# Reading an antibody interface with an XRE family regulator

Our target was a transcriptional regulator of the XRE family, with this sequence: MPGTINLNLIKQLRSKKGFTYGDMASALGLKEPEKYYRREQGKYRFQATELPPLAKKLGIPIEKIFK

Our starting binder was an antibody Fv, with these heavy and light chains: VH: QVQLVQSGAEVKKPGASVKVSCKASGYTFTDYAINWVRQAPRQGLEWMGMIEPLDGYTRYAQKFKDRVTMTRDTSTSTVYMELSSLRSEDTAVYYCARDYPNPNNESYMDYWGQGTLVTVSS VL: DIVMTQTPLSLSVTPGQPASISCRSSESLLDEDGDILLYWYLHKPGQPPQLLIYLVSKRLSGVPDRFSGSGSGTDFTLKISRVEAEDVGVYYCMQDSKFPPTFGGGTKVEIK

Computed backbone of the complex, before any changes:
């Protein structure tokens, strides 16, 4: 089974690259920055179809998103 | 060990402002959001807002958005909540609380400060 | 904002007897994932609030198994199978399914 999504890593990489919540929402096809923020906050799940563009936006292989 | 230590009790007059501090220790300060929750006498708990210490991003409950400002100082691992235009209804104990982002909707407020009593009286 | 209504407002319970607390939301708390961010907190005198239950029914590590949560949609229940002296305080439900997070009005539990 895939590991647990590493929300701290995602947060740190987004911040390091200077991406806003809006930038991330756009990359994932989400209409509002708030929808991305809730995913990063662990209050809504990242959907499976969102993980490849997330990894691409953060510049890492998809397997690195998991603990 | 994780600790959130808040500043001491305050007495204020209506119309004044109060700034409550919450100093974090025992963890990486910028990894966790900090919420502010208050409880007025004979009243329930009320969420006021939050701040992300990493970048300063804030969200406020609509009731407070025109009167509350939350800030942080990463060099001292401290968050601040400032509430202006105080009214007697703002008499309450104010708590800071850490919120760790757990995946799969398992996030919650895991550690709380001891509370700061703010009394607003004429 | 979602209004959370708790009943009863207070309970006076003989030690060792069960207690049941109800929480009702003004809107469904079900999100698109099928999850409900519904929490139960205990606020003991002289202490900050402490989390007991998250995701409707999941006990936080270290919380005794006499506490159980259940419910769906708009109706939620916290049960204490055998109330002990250390359980005295005010119990709050809280939702974070829809911004802003909101608490119920509280249920005071005391020992008679």
């Amino acid at each position: 089974m895939p590991g647990t999504i590493n929300l701290n890593l995602i947060k740190q990489l987004r911040s390091k690259k200077g991406f806003t919540y809006g930038d991330m929402a756009s990359a994932l096809g989400l209409k509002e920055p708030e929808k991305y923020y809730r995913r990063e906050q662990g209050k809504y799940r990242f959907q499976a179809t969102e993980l490849p563009p997330l990894a691409k936006k953060l510049g890492i292989p998809i397997e690195k998103i998991f603990k | 060990q994780v600790q959130l230590v808040q500043s001491g009790a305050e007495v204020k007059k209506p119309g004044a402002s109060v700034k409550v501090s919450c100093k974090a220790s025992g963890y990486t300060f910028t990894d966790y959001a900090i919420n502010w929750v208050r409880q007025a006498p004979r009243q329930g708990l009320e969420w006021m807002g939050m701040i992300e210490p990493l970048d300063g991003y804030t969200r406020y409950a609509q009731k407070f958005k025109d009167r509350v400002t939350m800030t942080r100082d990463t060099s001292t691992s401290t968050v601040y909540m400032e509430l202006s235009s105080l009214r007697s209804e703002d008499t309450a104990v104010y708590y800071c609380a850490r919120d760790y982002p757990n995946p799969n909707n398992e996030s919650y407020m895991d550690y709380w400060g001891q509370g700061t009593l703010v009394t607003v009286s004429s | 904002d979602i209004v959370m209504t708790q009943t009863p407002l207070s309970l006076s319970v003989t030690p060792g007897q069960p207690a049941s607390i109800s929480c009702r939301s003004s809107e469904s708390l079900l999100d698109e994932d099928g999850d409900i961010l519904l929490y139960w907190y205990l606020h003991k005198p002289g202490q900050p609030p402490q989390l007991l239950i998250y995701l409707v029914s999941k006990r936080l590590s270290g919380v005794p198994d006499r506490f159980s949560g259940s419910g769906s949609g708009t109706d939620f229940t916290l049960k204490i199978s055998r109330v002990e002296a250390e359980d005295v305080g005010v119990y709050y439900c809280m939702q974070d399914s829809k911004f802003p997070p909101t608490f119920g009005g509280g249920t005071k539990v005391e020992i008679k």

The site was rich in positive charge. The target's helices presented Lys11, Arg14, Lys35, Arg38 and Arg39, along with Tyr21, Glu34, Tyr37 and Gln41, while a loop added Lys43, Tyr44 and Arg45. Residues are numbered sequentially along each chain, without an antibody numbering scheme.

Each design was made from the best one so far, which we will call the parent. Every structure and binding outcome here was computed, and none was measured.

## 1. Heavy Y100L

We begin in CDR-H3, where heavy Tyr100 had no lasting contact with the target. What Y100L produced was tighter predicted binding. The leucine made no lasting contact either, but heavy Glu52 gained a hydrogen bond to target Gln41, so the benefit may have been indirect. This design became the parent.

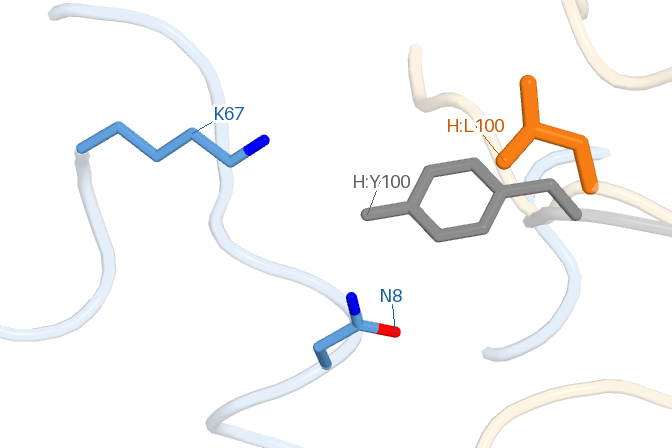
Heavy Y100L is shown with the old side chain in gray, the new one in orange, and target Asn8 and Lys67 in blue. The close-ups each come from a single predicted structure, whose polar contacts are dashed; the text counts only contacts that most of the models share.

## 2. Heavy L54S + N102Q

Heavy Leu54, in CDR-H2, rested against target Lys11 and Ser15, while heavy Asn102, in CDR-H3, only grazed target Leu7, Gln41 and Gly42. When the binder carried L54S + N102Q, its predicted affinity fell sharply, and we kept the parent. No reliable pose emerged. Serine may have been too small to replace leucine's packing, but we cannot separate the two substitutions.

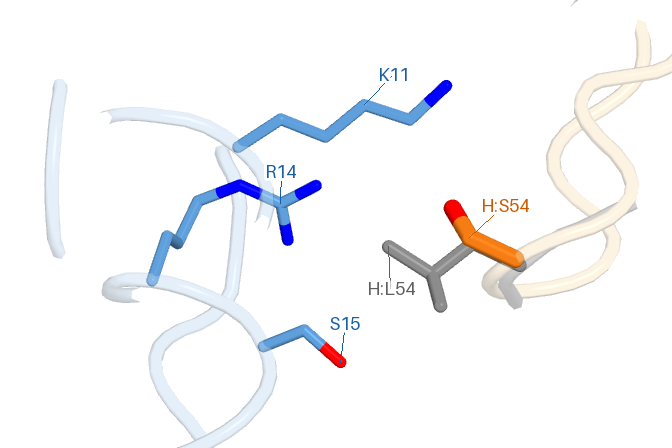
Heavy L54S, with the variant laid onto the parent's pose, is shown beside target Lys11, Arg14 and Ser15.

## 3. Heavy N104Y

In CDR-H3, heavy Asn104 just brushed target Arg45. N104Y seemed to diminish the modelled affinity, and it was set aside.

The tyrosine did find partners, lying against target Thr4 and hydrogen bonding to the backbone of Gly3, and new hydrogen bonds appeared elsewhere too. But heavy Glu52 and Pro101 lost contacts with target Gln41, and heavy Asn105 lost its backbone bond to target Gly42. Accommodating the ring probably cost more than it returned.

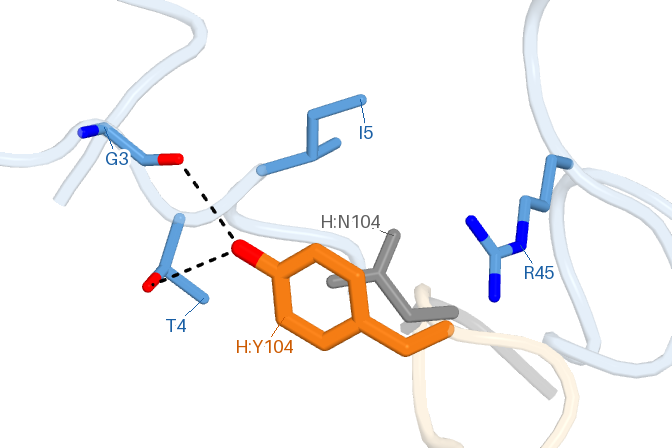
Heavy N104Y is shown with target Gly3, Thr4, Ile5 and Arg45.

## 4. Heavy N105D + light E32D

Heavy Asn105 in CDR-H3 and light Glu32 in CDR-L1 both packed against target Tyr44 and hydrogen bonded to it. The asparagine also shared a backbone bond with target Gly42. The N105D + E32D variant was expected to bind about as tightly as the parent, which stayed in place.

Neither aspartate held a steady contact, but light Asp33 gained salt bridges to target Lys35 and Arg39. Those may have offset the losses.

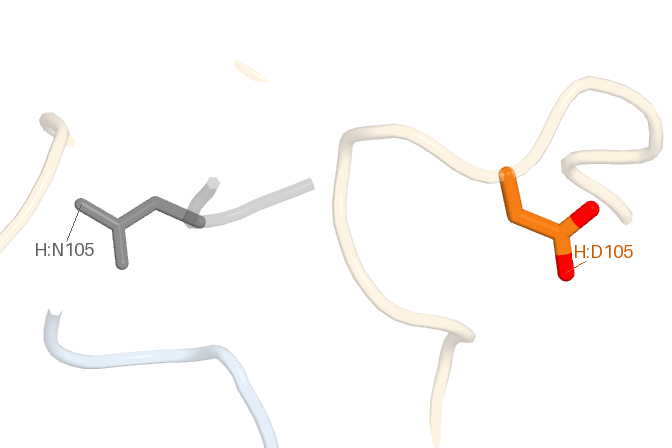
Heavy N105D is shown with the parent laid onto the new pose and no target residue near enough to draw.

## 5. Heavy P101S + N104W

Within CDR-H3, heavy Pro101 leaned on target Gln41, and heavy Asn104 lightly touched target Arg45. What P101S + N104W produced was weaker computed binding, so neither was kept.

The serine still packed against target Gln41 and bonded to its backbone, while the tryptophan lay against target Thr4 and Arg45. As in design 3, heavy Asp99 replaced heavy Glu52 in hydrogen bonding to that glutamine. The resemblance casts suspicion on a bulky ring at position 104, though it does not clear the serine.

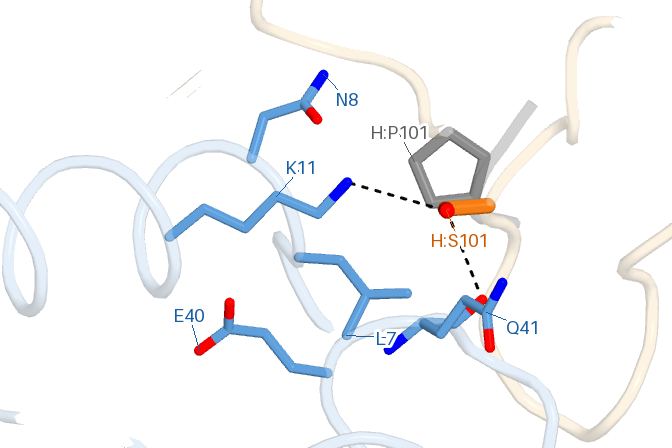
Heavy P101S is shown with target Leu7, Asn8, Lys11, Glu40 and Gln41.

## 6. Light L37P + D96E

Light Leu37 in CDR-L1 and light Asp96 in CDR-L3 both pressed against target Lys43. The aspartate also formed a salt bridge with it and a backbone hydrogen bond to target Arg38. With L37P + D96E in the binder, predicted affinity dropped steeply, and the parent stood.

The complex could not be placed with confidence. Proline might have distorted its loop, or the longer glutamate might have misplaced its charge.

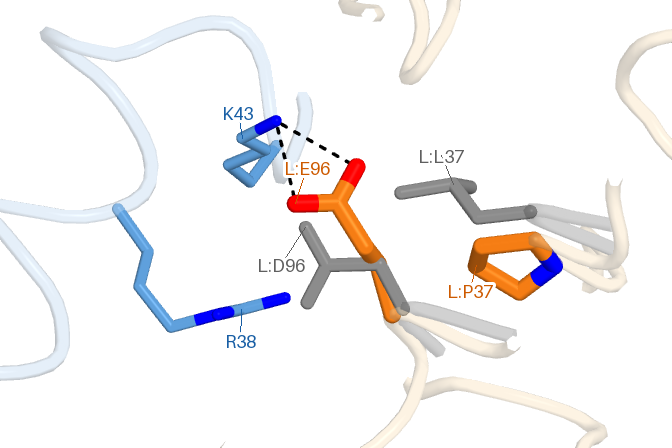
Light L37P + D96E is shown with target Arg38 and Lys43.

## 7. Heavy R59E + light L37F

Heavy Arg59, in CDR-H2, lay against target Tyr37, close to the like charge of target Arg38. Light Leu37 rested on target Lys43. R59E + L37F appeared to diminish the computed affinity greatly, and both were dropped.

We had no dependable pose to inspect. An acid at position 59 could have been repelled by target Glu34, and phenylalanine could have crowded target Lys43, but neither effect was isolated.

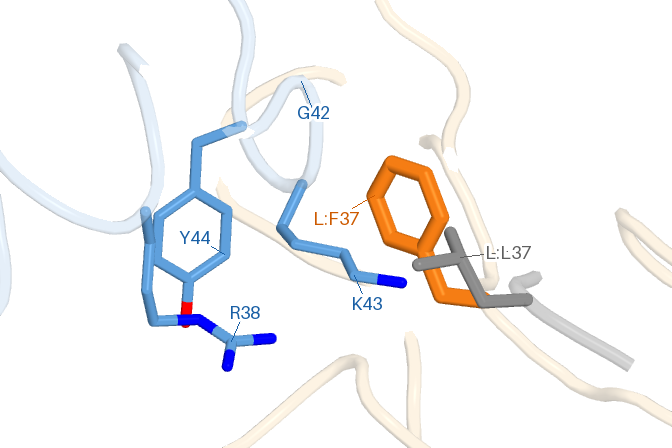
Light L37F is shown with target Arg38, Gly42, Lys43 and Tyr44.

## 8. Heavy Y32D + R59K

Heavy Tyr32, in CDR-H1, only skimmed target Lys11, and heavy Arg59 still sat on target Tyr37 near Arg38. The Y32D + R59K variant was expected to bind more tightly than the parent, and both substitutions were carried forward.

Heavy Lys59 formed a salt bridge with target Glu34, a pairing the arginine had made in the starting design but had since lost. Heavy Asp32 remained marginal, and CDR-H3 traded several contacts. It is tempting to credit the lysine, but an extra acid near this basic surface may also have helped.

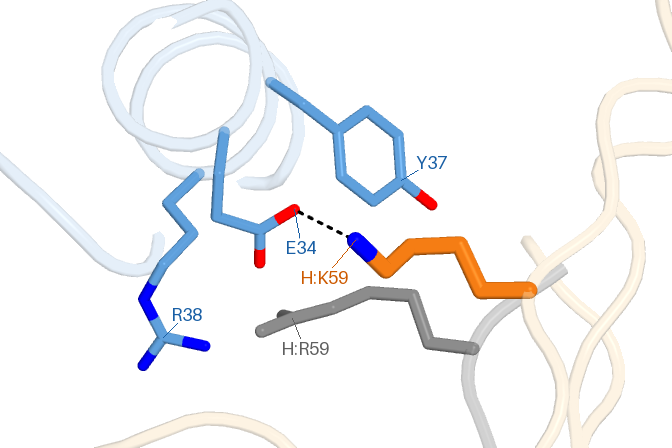
Heavy R59K is shown with target Glu34, Tyr37 and Arg38.

## 9. Light D96E

In the new parent, light Asp96 formed salt bridges with both target Arg38 and Lys43, and it retained its backbone bond to the arginine. What D96E produced on its own was far weaker predicted binding, so the aspartate stayed.

No trustworthy pose was found. Glutamate keeps the charge and adds just one methylene, which suggests that reach mattered here. This substitution could have been enough to explain design 6, although the parent differed.

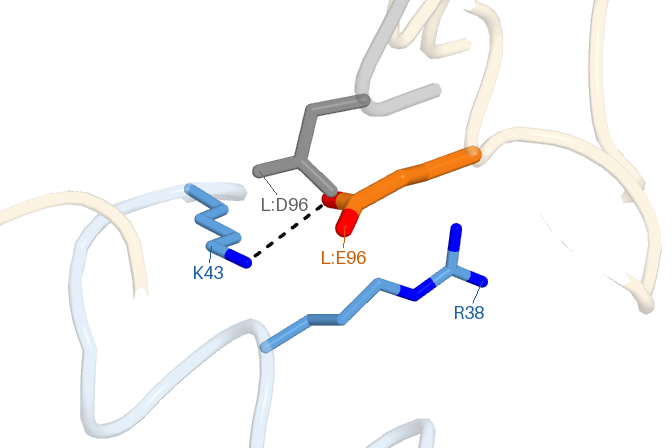
Light D96E is shown with target Arg38 and Lys43.

## 10. Heavy P101V

By now, heavy Pro101 had no persistent contact with the target. When the binder carried P101V, its predicted affinity rose, and this became the parent.

The valine only grazed target Leu7 and Gln41. Elsewhere, heavy Asp99 regained a salt bridge to target Lys43, heavy Asp55 bonded to target Tyr21, and the backbone of heavy Pro103 bonded to target Lys67. Heavy Asn102 and Asn104 gave up their packing against target Gly42. Removing the proline's constraint plausibly let CDR-H3 settle differently.

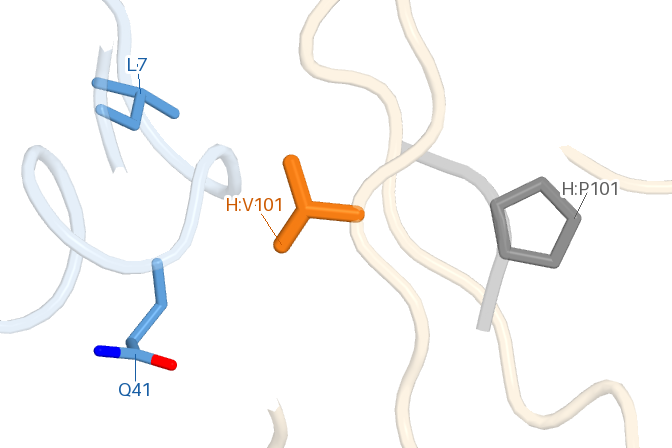
Heavy P101V, with the parent laid onto the new pose, is shown beside target Leu7 and Gln41.

## 11. Light D33Y

Light Asp33, in CDR-L1, made salt bridges to target Lys35 and Arg39, packed against Tyr44 and shared a backbone bond with Arg45. D33Y seemed to lower the modelled affinity and was not kept.

The tyrosine lay against target Tyr44 and Arg45, but the salt bridges and backbone bond were gone, as were some heavy contacts with target Tyr21 and Tyr37. A neutral ring was apparently a poor exchange for an acid between two positive charges.

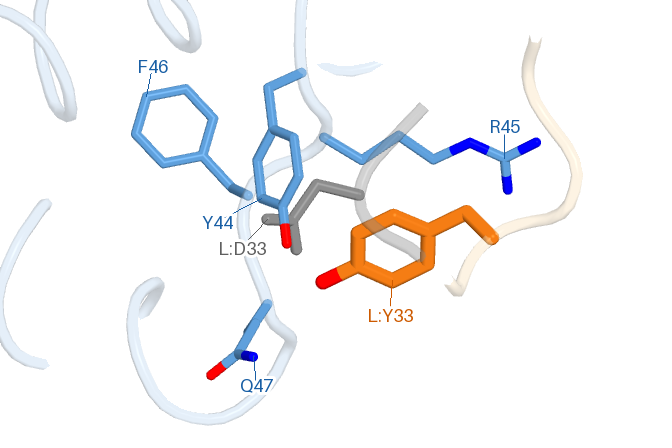
Light D33Y, with the parent laid onto the new pose, is shown beside target Tyr44, Arg45, Phe46 and Gln47.

## 12. Heavy E52Q

Heavy Glu52, in CDR-H2, formed a salt bridge with target Lys11 and hydrogen bonds with Tyr37 and Gln41. The E52Q variant was expected to bind more weakly than the parent, which we retained.

The glutamine made none of those bonds and rested on target Tyr21 instead. Some new packing appeared around target Tyr37, but heavy Lys59 lost its bridge to target Glu34. Since glutamine and glutamate are nearly the same size, the missing charge was the likely cause.

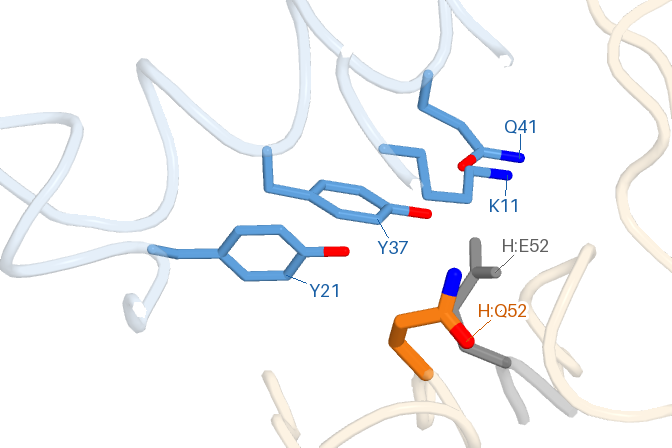
Heavy E52Q is shown with target Lys11, Tyr21, Tyr37 and Gln41.

## 13. Heavy N105G

In this parent, heavy Asn105 hydrogen bonded to the backbone of target Ile5 and lay against Leu7. What N105G produced was much weaker computed binding, and it was discarded.

Glycine made only glancing contact with target Thr4, Leu7 and Gly42, and heavy Glu52 lost its bond to target Gln41. Recall that aspartate was tolerated here without steady contacts, albeit in an earlier parent and alongside another substitution. Glycine may therefore have hurt by loosening the loop as well as by removing contacts.

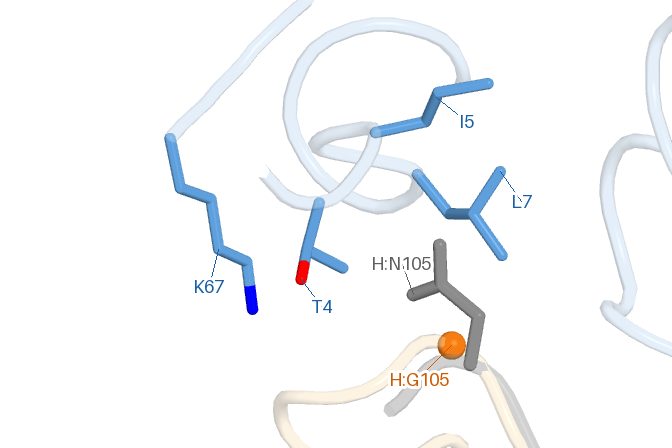
Heavy N105G is shown with target Thr4, Ile5, Leu7 and Lys67.

## 14. Heavy S107N + light S97F

Heavy Ser107 in CDR-H3 sat against target Lys43, while light Ser97 in CDR-L3 brushed target Arg38 and Tyr44. With S107N + S97F in the binder, predicted affinity fell a long way, and the parent remained.

The asparagine kept the contact with target Lys43, and the phenylalanine's backbone bonded to target Arg38. However, light Asp31, light Asp33 and heavy Asp55 lost bonds to target Tyr44, Lys35 and Tyr21, respectively. One or both larger side chains may have shifted the fit, though the contacts hardly explain so large a fall.

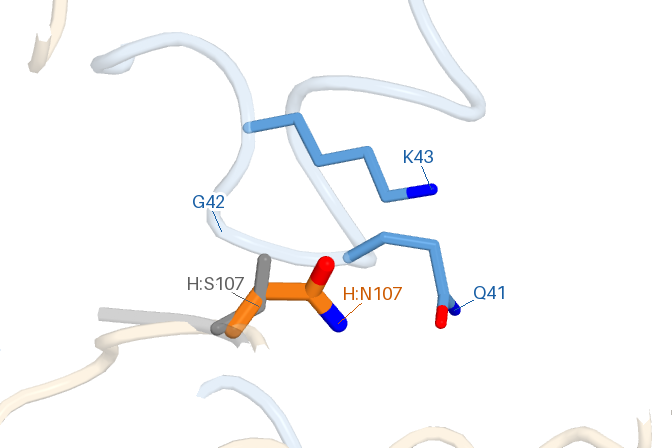
Heavy S107N is shown with target Gln41, Gly42 and Lys43.

## 15. Heavy L100Y

Heavy Leu100 still had no lasting target contact, and this substitution restored the original tyrosine. L100Y seemed to leave the predicted affinity essentially intact, so we stayed with leucine. The tyrosine found no steady partner either. Leucine's early advantage may have depended on surroundings that had since changed.

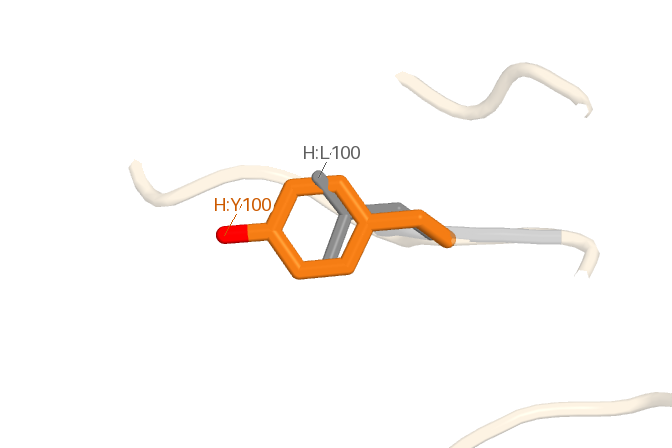
Heavy L100Y is shown with no target residue close enough to draw.

## 16. Heavy P103D

Heavy Pro103, in CDR-H3, hydrogen bonded through its backbone to target Lys67. The P103D variant was expected to bind about as tightly as the parent, and it was not adopted. Aspartate made the same bond and added no salt bridge, which suggests that the backbone was doing the work.

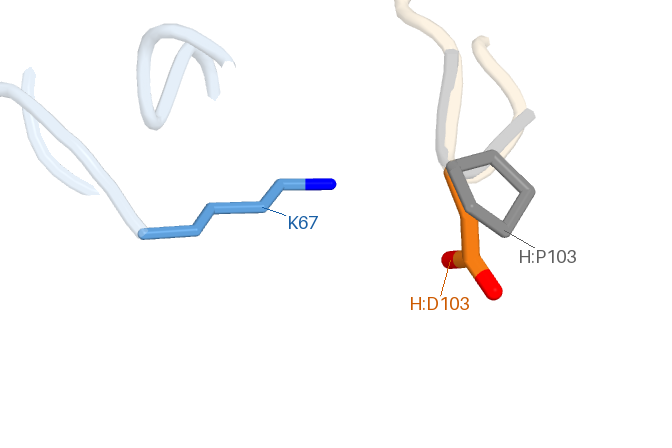
Heavy P103D is shown with target Lys67.

## What this target wants from a binder

The best binder overall came from design 10: VH: QVQLVQSGAEVKKPGASVKVSCKASGYTFTDDAINWVRQAPRQGLEWMGMIEPLDGYTKYAQKFKDRVTMTRDTSTSTVYMELSSLRSEDTAVYYCARDLVNPNNESYMDYWGQGTLVTVSS VL: DIVMTQTPLSLSVTPGQPASISCRSSESLLDEDGDILLYWYLHKPGQPPQLLIYLVSKRLSGVPDRFSGSGSGTDFTLKISRVEAEDVGVYYCMQDSKFPPTFGGGTKVEIK

It carried heavy Y32D + R59K + Y100L + P101V with an unchanged light chain. It was predicted to bind far better than the starting antibody, through a confidently modelled interface.

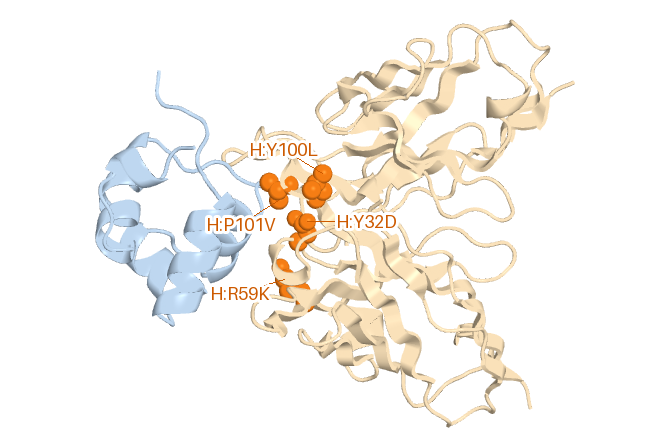
The whole final complex is shown with the target in pale blue, the binder in pale orange, and the side chains that differ from the start as orange spheres.

So what should we take away? The predictions favored well-placed acids facing the target's basic residues. Heavy Glu52 paired with target Lys11, light Asp33 with target Lys35 and Arg39, and light Asp96 with target Arg38 and Lys43. Heavy Asp55, heavy Asp99 and light Asp35 added salt bridges to target Arg14, Lys43 and Arg45, respectively, though they were never varied. Opposite target Glu34, the favored design had lysine at heavy 59, introduced together with aspartate at heavy 32.

Around those charges, leucines at heavy 54 and light 37 supplied packing, and every design that replaced one, always with a second substitution, had much lower predicted affinity. In CDR-H3, the predictions preferred valine to proline at 101 and asparagine to glycine at 105, while positions 100 and 103 allowed some latitude.

They argued against neutralizing heavy Glu52 or light Asp33, lengthening light Asp96, putting a large ring at heavy 104, or enlarging heavy Ser107 and light Ser97 together. Above all, they favored keeping the network of charged pairs intact over adding bulk to make a new contact.